The target is a lymphocyte antigen 6D-like protein from carps of the subfamily Cyprininae, and the sequence used may cover only one domain. The site is a face of strands and adjoining loops, where hydrophobic side chains mix with threonines and other polar residues. The binder is a nanobody, numbered sequentially along its chain. All structures and outcomes described here are computed, and none is measured.

Target sequence: MDLQISLFLLFVLFTAGHSFSCYECVSMTGSCSDQKVKTCPSGFSKCTSLTTVTQVGGINQKIKDCTPDCVNGSMNLGIVGTTSVCCNTDLCNVKDAPGIV

Starting nanobody: QVQLQESGGGLVQAGGSLRLSCAASEHTSGIIFLGWFRQAPGKEREFVAAIFWSDDSTYYADSVKGRFTISRDNAKRTQYLQMSSLKPEDTAVYYCAALVLYHGSRGPGAEAYWGQGTQVTVSS

The predicted pose of the binder on its target:
Amino acid sequence: MDLQISLFLLFVLFTAGHSFSCYECVSMTGSCSDQKVKTCPSGFSKCTSLTTVTQVGGINQKIKDCTPDCVNGSMNLGIVGTTSVCCNTDLCNVKDAPGIV
Amino acid sequence: QVQLQESGGGLVQAGGSLRLSCAASEHTSGIIFLGWFRQAPGKEREFVAAIFWSDDSTYYADSVKGRFTISRDNAKRTQYLQMSSLKPEDTAVYYCAALVLYHGSRGPGAEAYWGQGTQVTVSS
Repeated sequence: MDLQISLFLLFVLFTAGHSFSCYECVSMTGSCSDQKVKTCPSGFSKCTSLTTVTQVGGINQKIKDCTPDCVNGSMNLGIVGTTSVCCNTDLCNVKDAPGIV
Repeated sequence: QVQLQESGGGLVQAGGSLRLSCAASEHTSGIIFLGWFRQAPGKEREFVAAIFWSDDSTYYADSVKGRFTISRDNAKRTQYLQMSSLKPEDTAVYYCAALVLYHGSRGPGAEAYWGQGTQVTVSS
């Protein structure tokens, strides 16, 4: 009984102590100044920032969230570009990914 | 997996018109950009025209402004490029493209989808 209770309490404390958090933002206007802290679901062990911008207009979309996997990278289609930044420590995605076109 | 298929290319005399179509194999959520690109032999692929999903704003390369018009019909999952006042310099393979932002079980990300291309040849 005491061993089973002790293992249960260790399990509860172990699971409660392993939260991982990222900033969350979905912006169509390019501002994440109101970004919020999100506790990540199980299996989401990284934070990401994604910025999409255009040469020819005011499109400036930003997304920050927990992610299970990501890599730093960019994709450029001429007038529009997308940049992804990946990191793996709590709240590491505080900065926006750069807007590169 | 979305596939894009172009049609409507061909041979046309200078000053003529063509309408290109690009059909998607399935509905895709998260589209932010639909566009047309072209590649002439020995040259880099270049931007031609775009329409943005959220507000239908349109943008054109300087070389085609006033002659080309991009549009879409969401019910048919099809985008169009109306080309008018064609010049020999417009000769190229034309590719349709879609840029999709996804935000699901893989986390946020972006992916570009491309068609196989359709040849446009403008004779003098």

In the starting model, the binder's Phe33 in CDR1, framework residues Phe37, Phe47 and Trp114, and Leu99 in CDR3 gather around the target's Leu77, Ile79 and Val80. CDR2 covers the target from Thr54 to Ile59, while CDR3 reaches Ile63, Asp65 and Thr67. Each mutant is built on the working design, the best so far, and compared with it. All mutations are in the binder, and the partners named for them are target residues.

The first mutant changes histidine 103 to arginine and serine 105 to isoleucine, both in CDR3. His103 lies against Ile63 and hydrogen-bonds to Asp65, while Ser105 grazes Phe44 and Pro68. Predicted target engagement is reduced. Arg103 forms salt bridges with Glu24 and Asp65 but comes near the target's Lys38, and the binder's Arg106 loses its backbone hydrogen bond to Thr67. Charge repulsion and a disturbed loop may outweigh the new ion pairs. Ile105 adds no contact.

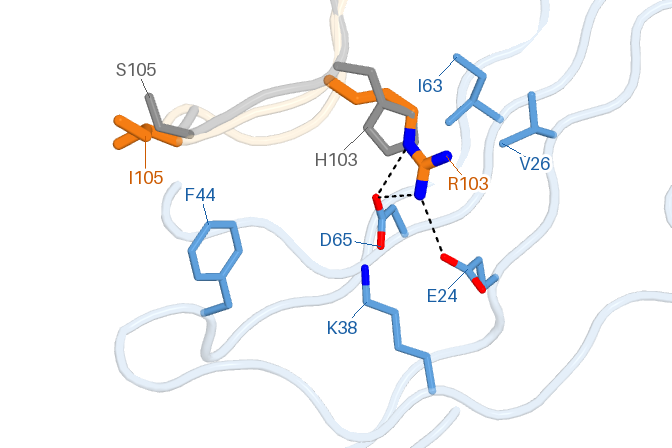
Histidine 103 to arginine and serine 105 to isoleucine near the target's Glu24, Lys38, Phe44 and Asp65, with old side chains gray, new ones orange and target residues blue. These views use one predicted model apiece and draw its polar contacts as dashes; the text follows the consensus of the predictions, so the two can differ.

The next mutant combines leucine 101 to arginine with serine 105 to threonine in CDR3. Leu101 lightly touches Leu50, Thr52, Gln61 and Ile63, and Ser105 is peripheral. Predicted binding falls sharply, and no reliable pose emerges. A long, charged arginine may fit poorly on this uncharged patch, though the two mutations are not separated.

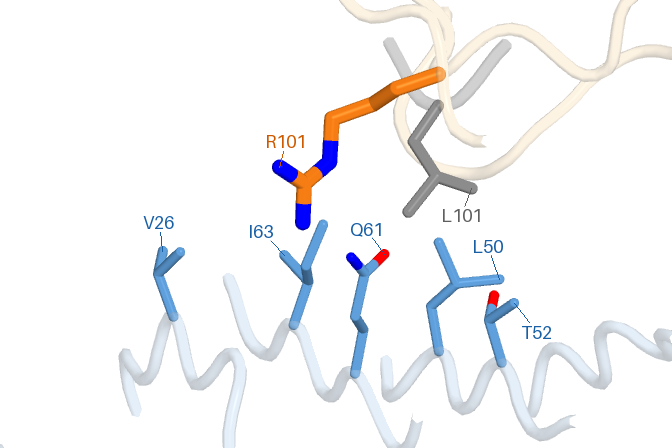
Leucine 101 to arginine, laid onto the earlier pose, with the target's Leu50, Thr52, Gln61 and Ile63.

Isoleucine 31 to threonine and isoleucine 32 to phenylalanine in CDR1 are tested with serine 54 to leucine in CDR2. Only Ile32 has a steady partner, Thr52. With these swaps the nanobody ends up a stronger predicted binder and becomes the working design. Phe32 spreads across Thr52, Thr54, Ile59 and Val80, Leu54 reaches Met28, and the binder's Leu101 settles against Thr52. Thr31 makes no lasting contact, so wider hydrophobic coverage by the other two is the likely explanation.

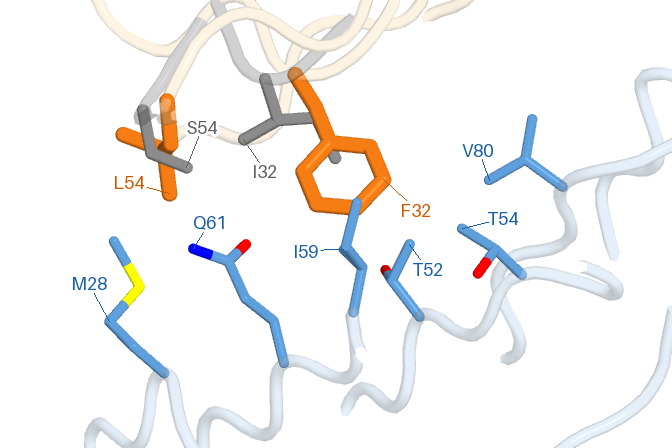
Isoleucine 32 to phenylalanine and serine 54 to leucine, with the target's Met28, Thr52, Thr54, Ile59 and Val80.

Phenylalanine 32 to leucine is then paired with alanine 112 to phenylalanine in CDR3. Phe32 holds the patch just described, and Ala112 sits against Met75 and Leu77. The pair appears strongly unfavorable to predicted binding, and the model cannot place the nanobody with confidence. A ring may not fit where alanine already meets the target, and leucine may cover less at position 32.

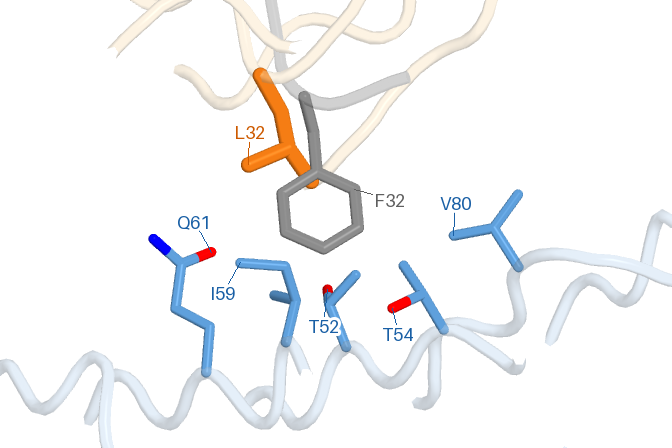
Phenylalanine 32 to leucine, with the target's Thr52, Thr54, Ile59, Gln61 and Val80.

Another mutant carries phenylalanine 52 to threonine in CDR2 and histidine 103 to tryptophan. Phe52 rests on Thr54, Ile59 and Ile79, and His103 contacts Ile63 and Asp65. The result is a much worse predicted binder with no dependable pose. Loss of an aromatic surface in CDR2, excess bulk in CDR3, or both could be responsible.

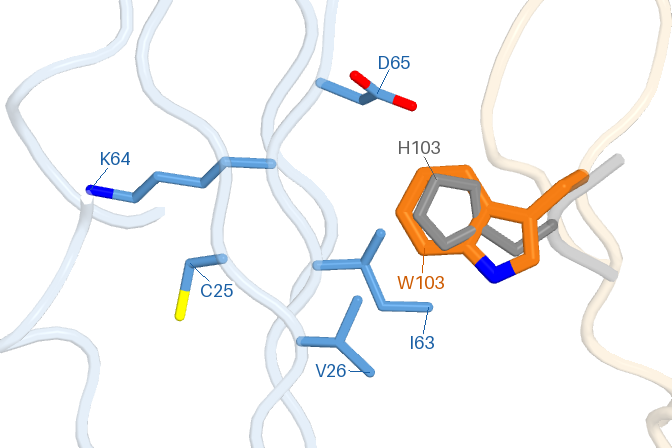
Histidine 103 to tryptophan, with the target's Val26, Ile63 and Asp65.

Histidine 103 to tyrosine comes next, with alanine 110 to proline in CDR3. His103 bonds to Asp65, and Ala110 touches Thr82. These mutations seem to hurt predicted binding. Tyr103 still meets Ile63 and Asp65, but without the hydrogen bond, while Pro110 adds Leu50 and Ser84. Elsewhere in CDR3, Ser105 gains Phe44, but Leu101 leaves Thr52, Arg106 loses its bond to Thr67, and Pro108 leaves Thr48. The loop apparently shifts at a net cost.

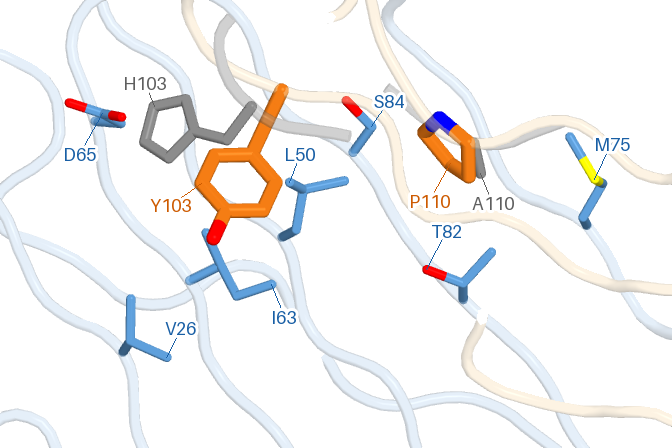
Histidine 103 to tyrosine and alanine 110 to proline, with the old binder laid onto the new pose beside the target's Leu50, Ile63, Asp65, Thr82 and Ser84.

Leucine 54 to isoleucine is combined with arginine 106 to histidine in CDR3. Leu54 touches Met28, and Arg106 bonds to Thr67 through its backbone. Modelled engagement is comparable to that of the working design, which is retained. Both contacts survive, probably because isoleucine is similarly hydrophobic and a backbone bond makes few demands on the side chain.

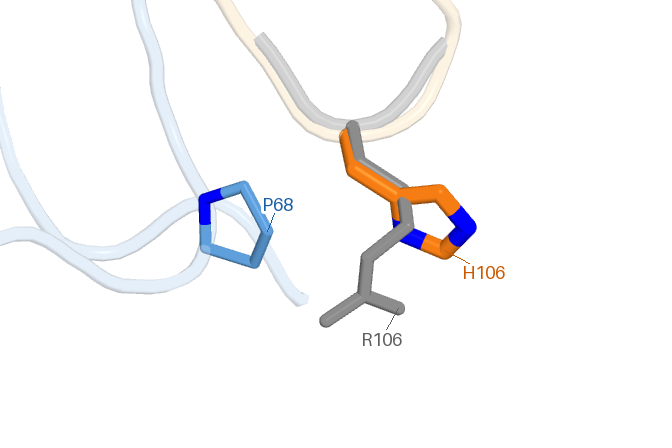
Arginine 106 to histidine beside the target's Pro68.

Two further CDR3 mutations are proline 108 to phenylalanine and glutamate 111 to aspartate. Pro108 nestles against Thr48, Ile63 and Asp65, whereas Glu111 only brushes Met75. Predicted binding is greatly reduced, and the pose becomes uncertain. Crowding by a large ring at a closely fitted position is plausible, although Asp111 may contribute.

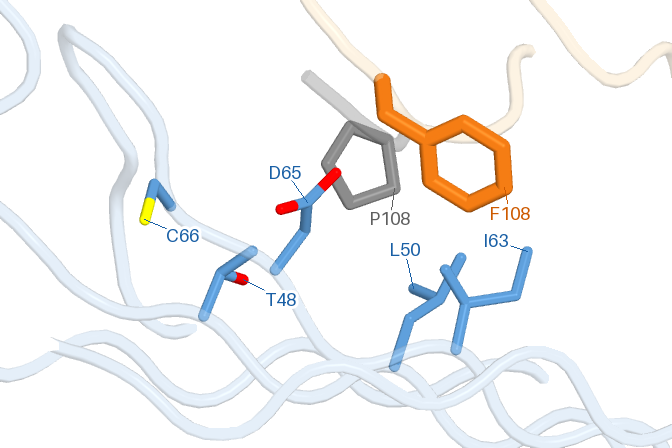
Proline 108 to phenylalanine, laid onto the earlier pose, with the target's Thr48, Leu50, Ile63 and Asp65.

Serine 105 to arginine and glycine 107 to aspartate alter the same loop. Ser105 skims Phe44, and Gly107 skims Cys66 and Thr67. The mutant ends up a far weaker predicted binder. Neither new residue finds a steady partner. The binder's Leu99 gains Met75 and Pro108 trades Ile63 for Thr67, while Leu101 leaves Thr52 and the Arg106 backbone bond disappears. Replacing the flexible glycine may distort the loop.

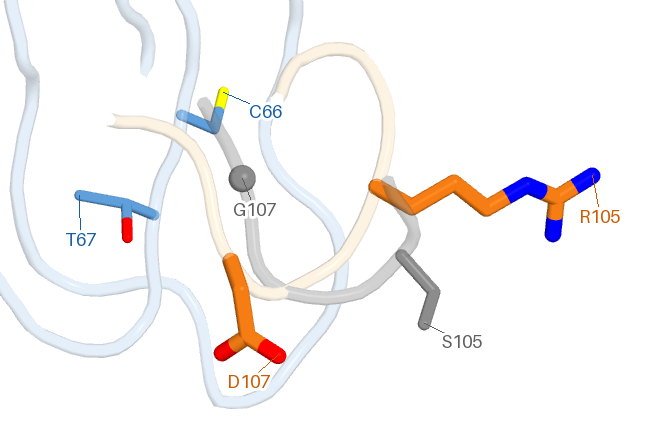
Serine 105 to arginine and glycine 107 to aspartate, with the target's Cys66 and Thr67.

A triple mutant introduces leucine 54 to glutamate, histidine 103 to arginine and serine 105 to arginine. The old residues contact Met28, Ile63 and Asp65, and marginally Phe44, respectively. The combination appears highly unfavorable to computed binding. Glu54 loses Met28, Arg103 lies on Val26 and Ile63 without bonding to Asp65, and Arg105 stays at the margin. The likely cost is the exchange of useful contacts for unpaired charges.

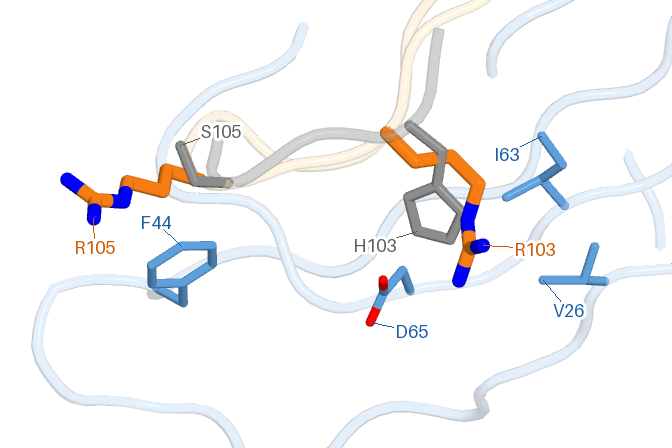
Histidine 103 to arginine and serine 105 to arginine, with the target's Val26, Phe44, Ile63 and Asp65.

Leucine 54 to serine restores the starting residue at the Met28 contact, alongside histidine 103 to tyrosine at Ile63 and Asp65. The prediction is a much worse binder. Tyr103 does hydrogen-bond to Asp65 here, but Ser54 merely grazes Ile59, and the binder's Phe33 and Ala112 lose Ile79 and Leu77, respectively. The drop is steeper than for the earlier Tyr103 mutant, which suggests, without proving, that a hydrophobic residue at 54 matters.

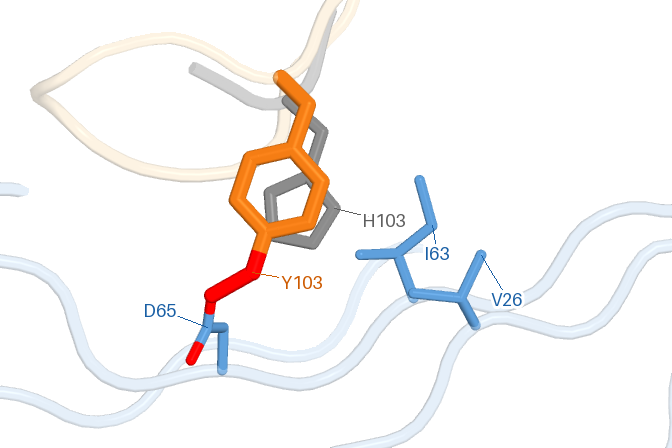
Histidine 103 to tyrosine, with the target's Val26, Ile63 and Asp65.

Leucine 101 to threonine is tested with proline 108 to alanine. Leu101 now rests on Thr52 and Gln61, and Pro108 on Thr48, Ile63 and Asp65. The pair seems to help predicted binding, and this mutant becomes the working design. Thr101 hydrogen-bonds to Gln61, and the Ala108 backbone bonds to Thr67 in place of Arg106. The binder's His103 gains Val26 and gives up its bond to Asp65, which now pairs with the Gly104 backbone. Smaller residues, and the backbone NH that proline lacks, may let CDR3 seat more favorably.

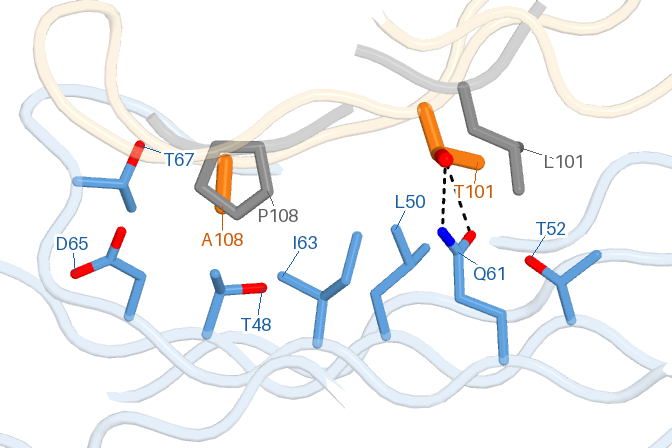
Leucine 101 to threonine and proline 108 to alanine, with the target's Thr48, Thr52, Gln61, Asp65 and Thr67.

Phenylalanine 32 to leucine returns, this time with aspartate 55 to tryptophan in CDR2. Phe32 spans Met28, Thr52, Thr54, Ile59, Gln61 and Val80, while Asp55 is only just in reach of Ile59. Predicted engagement is about level, and the working design stands. Leu32 keeps only Thr52, but Trp55 covers Met28, Ile59 and Gln61, and the binder's Phe52 gains Val80. Its Leu99 and Ala112 slip off Leu77. One ring seems to compensate for the loss of another.

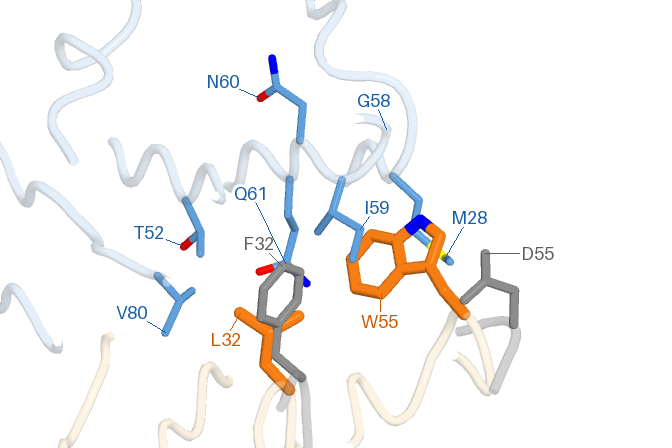
Phenylalanine 32 to leucine and aspartate 55 to tryptophan, with the target's Met28, Thr52, Ile59, Gln61 and Val80.

Tyrosine 59 to serine in CDR2 accompanies glycine 107 to serine. Tyr59 lies over Val56 and Gly57, and Gly107 lightly touches Phe44 and the stretch from Cys66 to Pro68. Modelled binding is reduced. Ser59 retains only Val56, and Ser107 meets Pro68. The binder's His103 regains contact with Asp65, while Leu99 leaves Leu77. Thinner coverage of the target loop or a less pliable CDR3 could explain the loss.

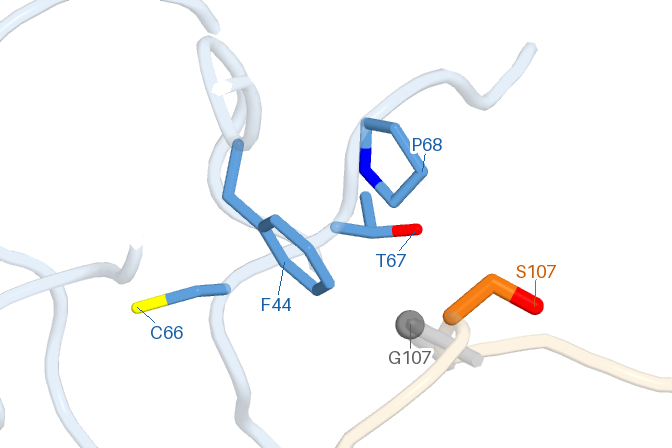
Glycine 107 to serine, with the target's Phe44, Cys66, Thr67 and Pro68.

The next mutant joins phenylalanine 32 to leucine, phenylalanine 52 to glutamine and serine 105 to tyrosine. Phe32 holds its broad patch, Phe52 covers Thr54, Val56, Ile59 and Ile79, and Ser105 brushes Phe44. The nanobody ends up a weaker predicted binder. Leu32 keeps Thr52, Ile59 and Gln61, Gln52 reaches only Gly58 and Ile59, and Tyr105 remains marginal. The binder's Phe33 also loses Leu77. Removing two neighboring rings probably leaves too little hydrophobic packing.

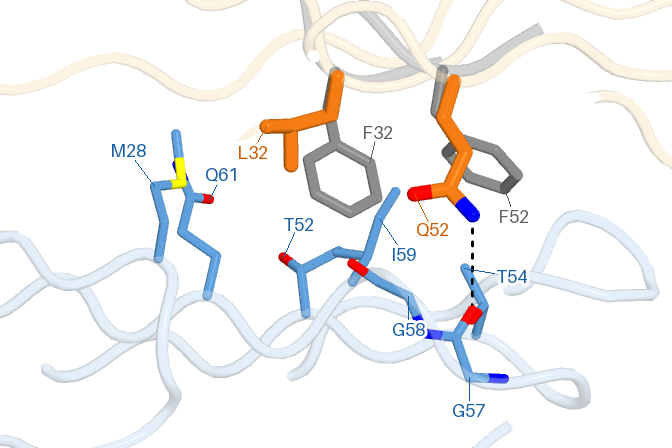
Phenylalanine 32 to leucine and phenylalanine 52 to glutamine, with the target's Thr52, Thr54, Gly58, Ile59 and Gln61.

Tryptophan 53 to proline in CDR2 is paired with serine 105 to isoleucine. Trp53 has no steady partner, and Ser105 only grazes Phe44. The pair appears favorable to predicted binding and is carried into the working design. Neither residue gains a contact, and the binder's Leu99 loses Leu77, so the contacts do not explain the improvement. An effect on loop shape is possible.

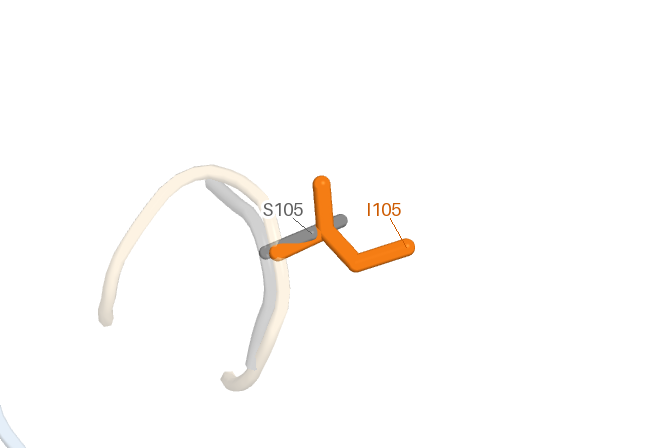
Serine 105 to isoleucine, with no target residue close enough to be drawn.

Phenylalanine 32 to methionine is combined with two CDR3 mutations, alanine 97 to threonine and alanine 108 to glutamate. Phe32 covers the patch around Thr52, Ala97 just reaches Leu77, and Ala108 bonds to Thr67 through its backbone. The outcome is a far worse predicted binder that adopts no convincing pose. Glutamate could bring bulk and like charge near the target's Asp65, but the other two mutations may share the cost.

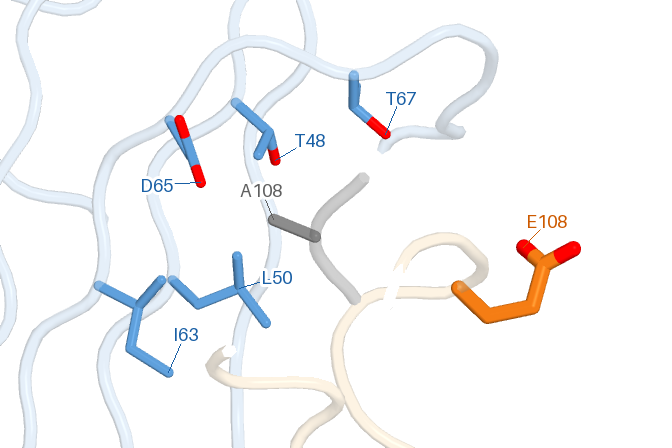
Alanine 108 to glutamate, laid onto the earlier pose, with the target's Thr48, Ile63, Asp65 and Thr67.

The best design overall differs from the start by Thr31, Phe32, Pro53, Leu54, Thr101, Ile105 and Ala108. It is predicted to bind far better, with a confidently modelled interface.

Final nanobody: QVQLQESGGGLVQAGGSLRLSCAASEHTSGTFFLGWFRQAPGKEREFVAAIFPLDDSTYYADSVKGRFTISRDNAKRTQYLQMSSLKPEDTAVYYCAALVTYHGIRGAGAEAYWGQGTQVTVSS

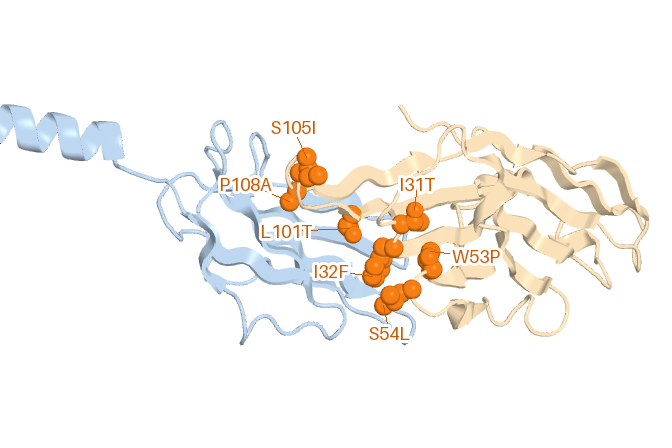
The whole final complex, with the target pale blue, the binder pale orange and side chains that differ from the start as orange spheres.

For this target, the predictions favor broad aromatic coverage beside a closely fitted CDR3. The binder's Phe33, Phe37, Phe47 and Trp114, none of them varied, hold the target's Leu77, Ile79 and Val80. Rings at binder positions 32, 52 and 59 cover the target from Thr52 to Gln61, and Trp55 may offset a smaller residue at 32. Position 54 favors leucine or isoleucine against the target's Met28.

In CDR3, the predictions favor threonine at 101 for the target's Gln61, histidine at 103 against Val26 and Ile63, and Gly104 and Ala108 for backbone bonds to Asp65 and Thr67. They argue against bulk at 108 and 112, replacement of Gly107, polar substitutes for Phe52, and new charges at 54, 101, 103, 105 or 108. Because every mutant combines mutations, these preferences for individual positions remain inferences.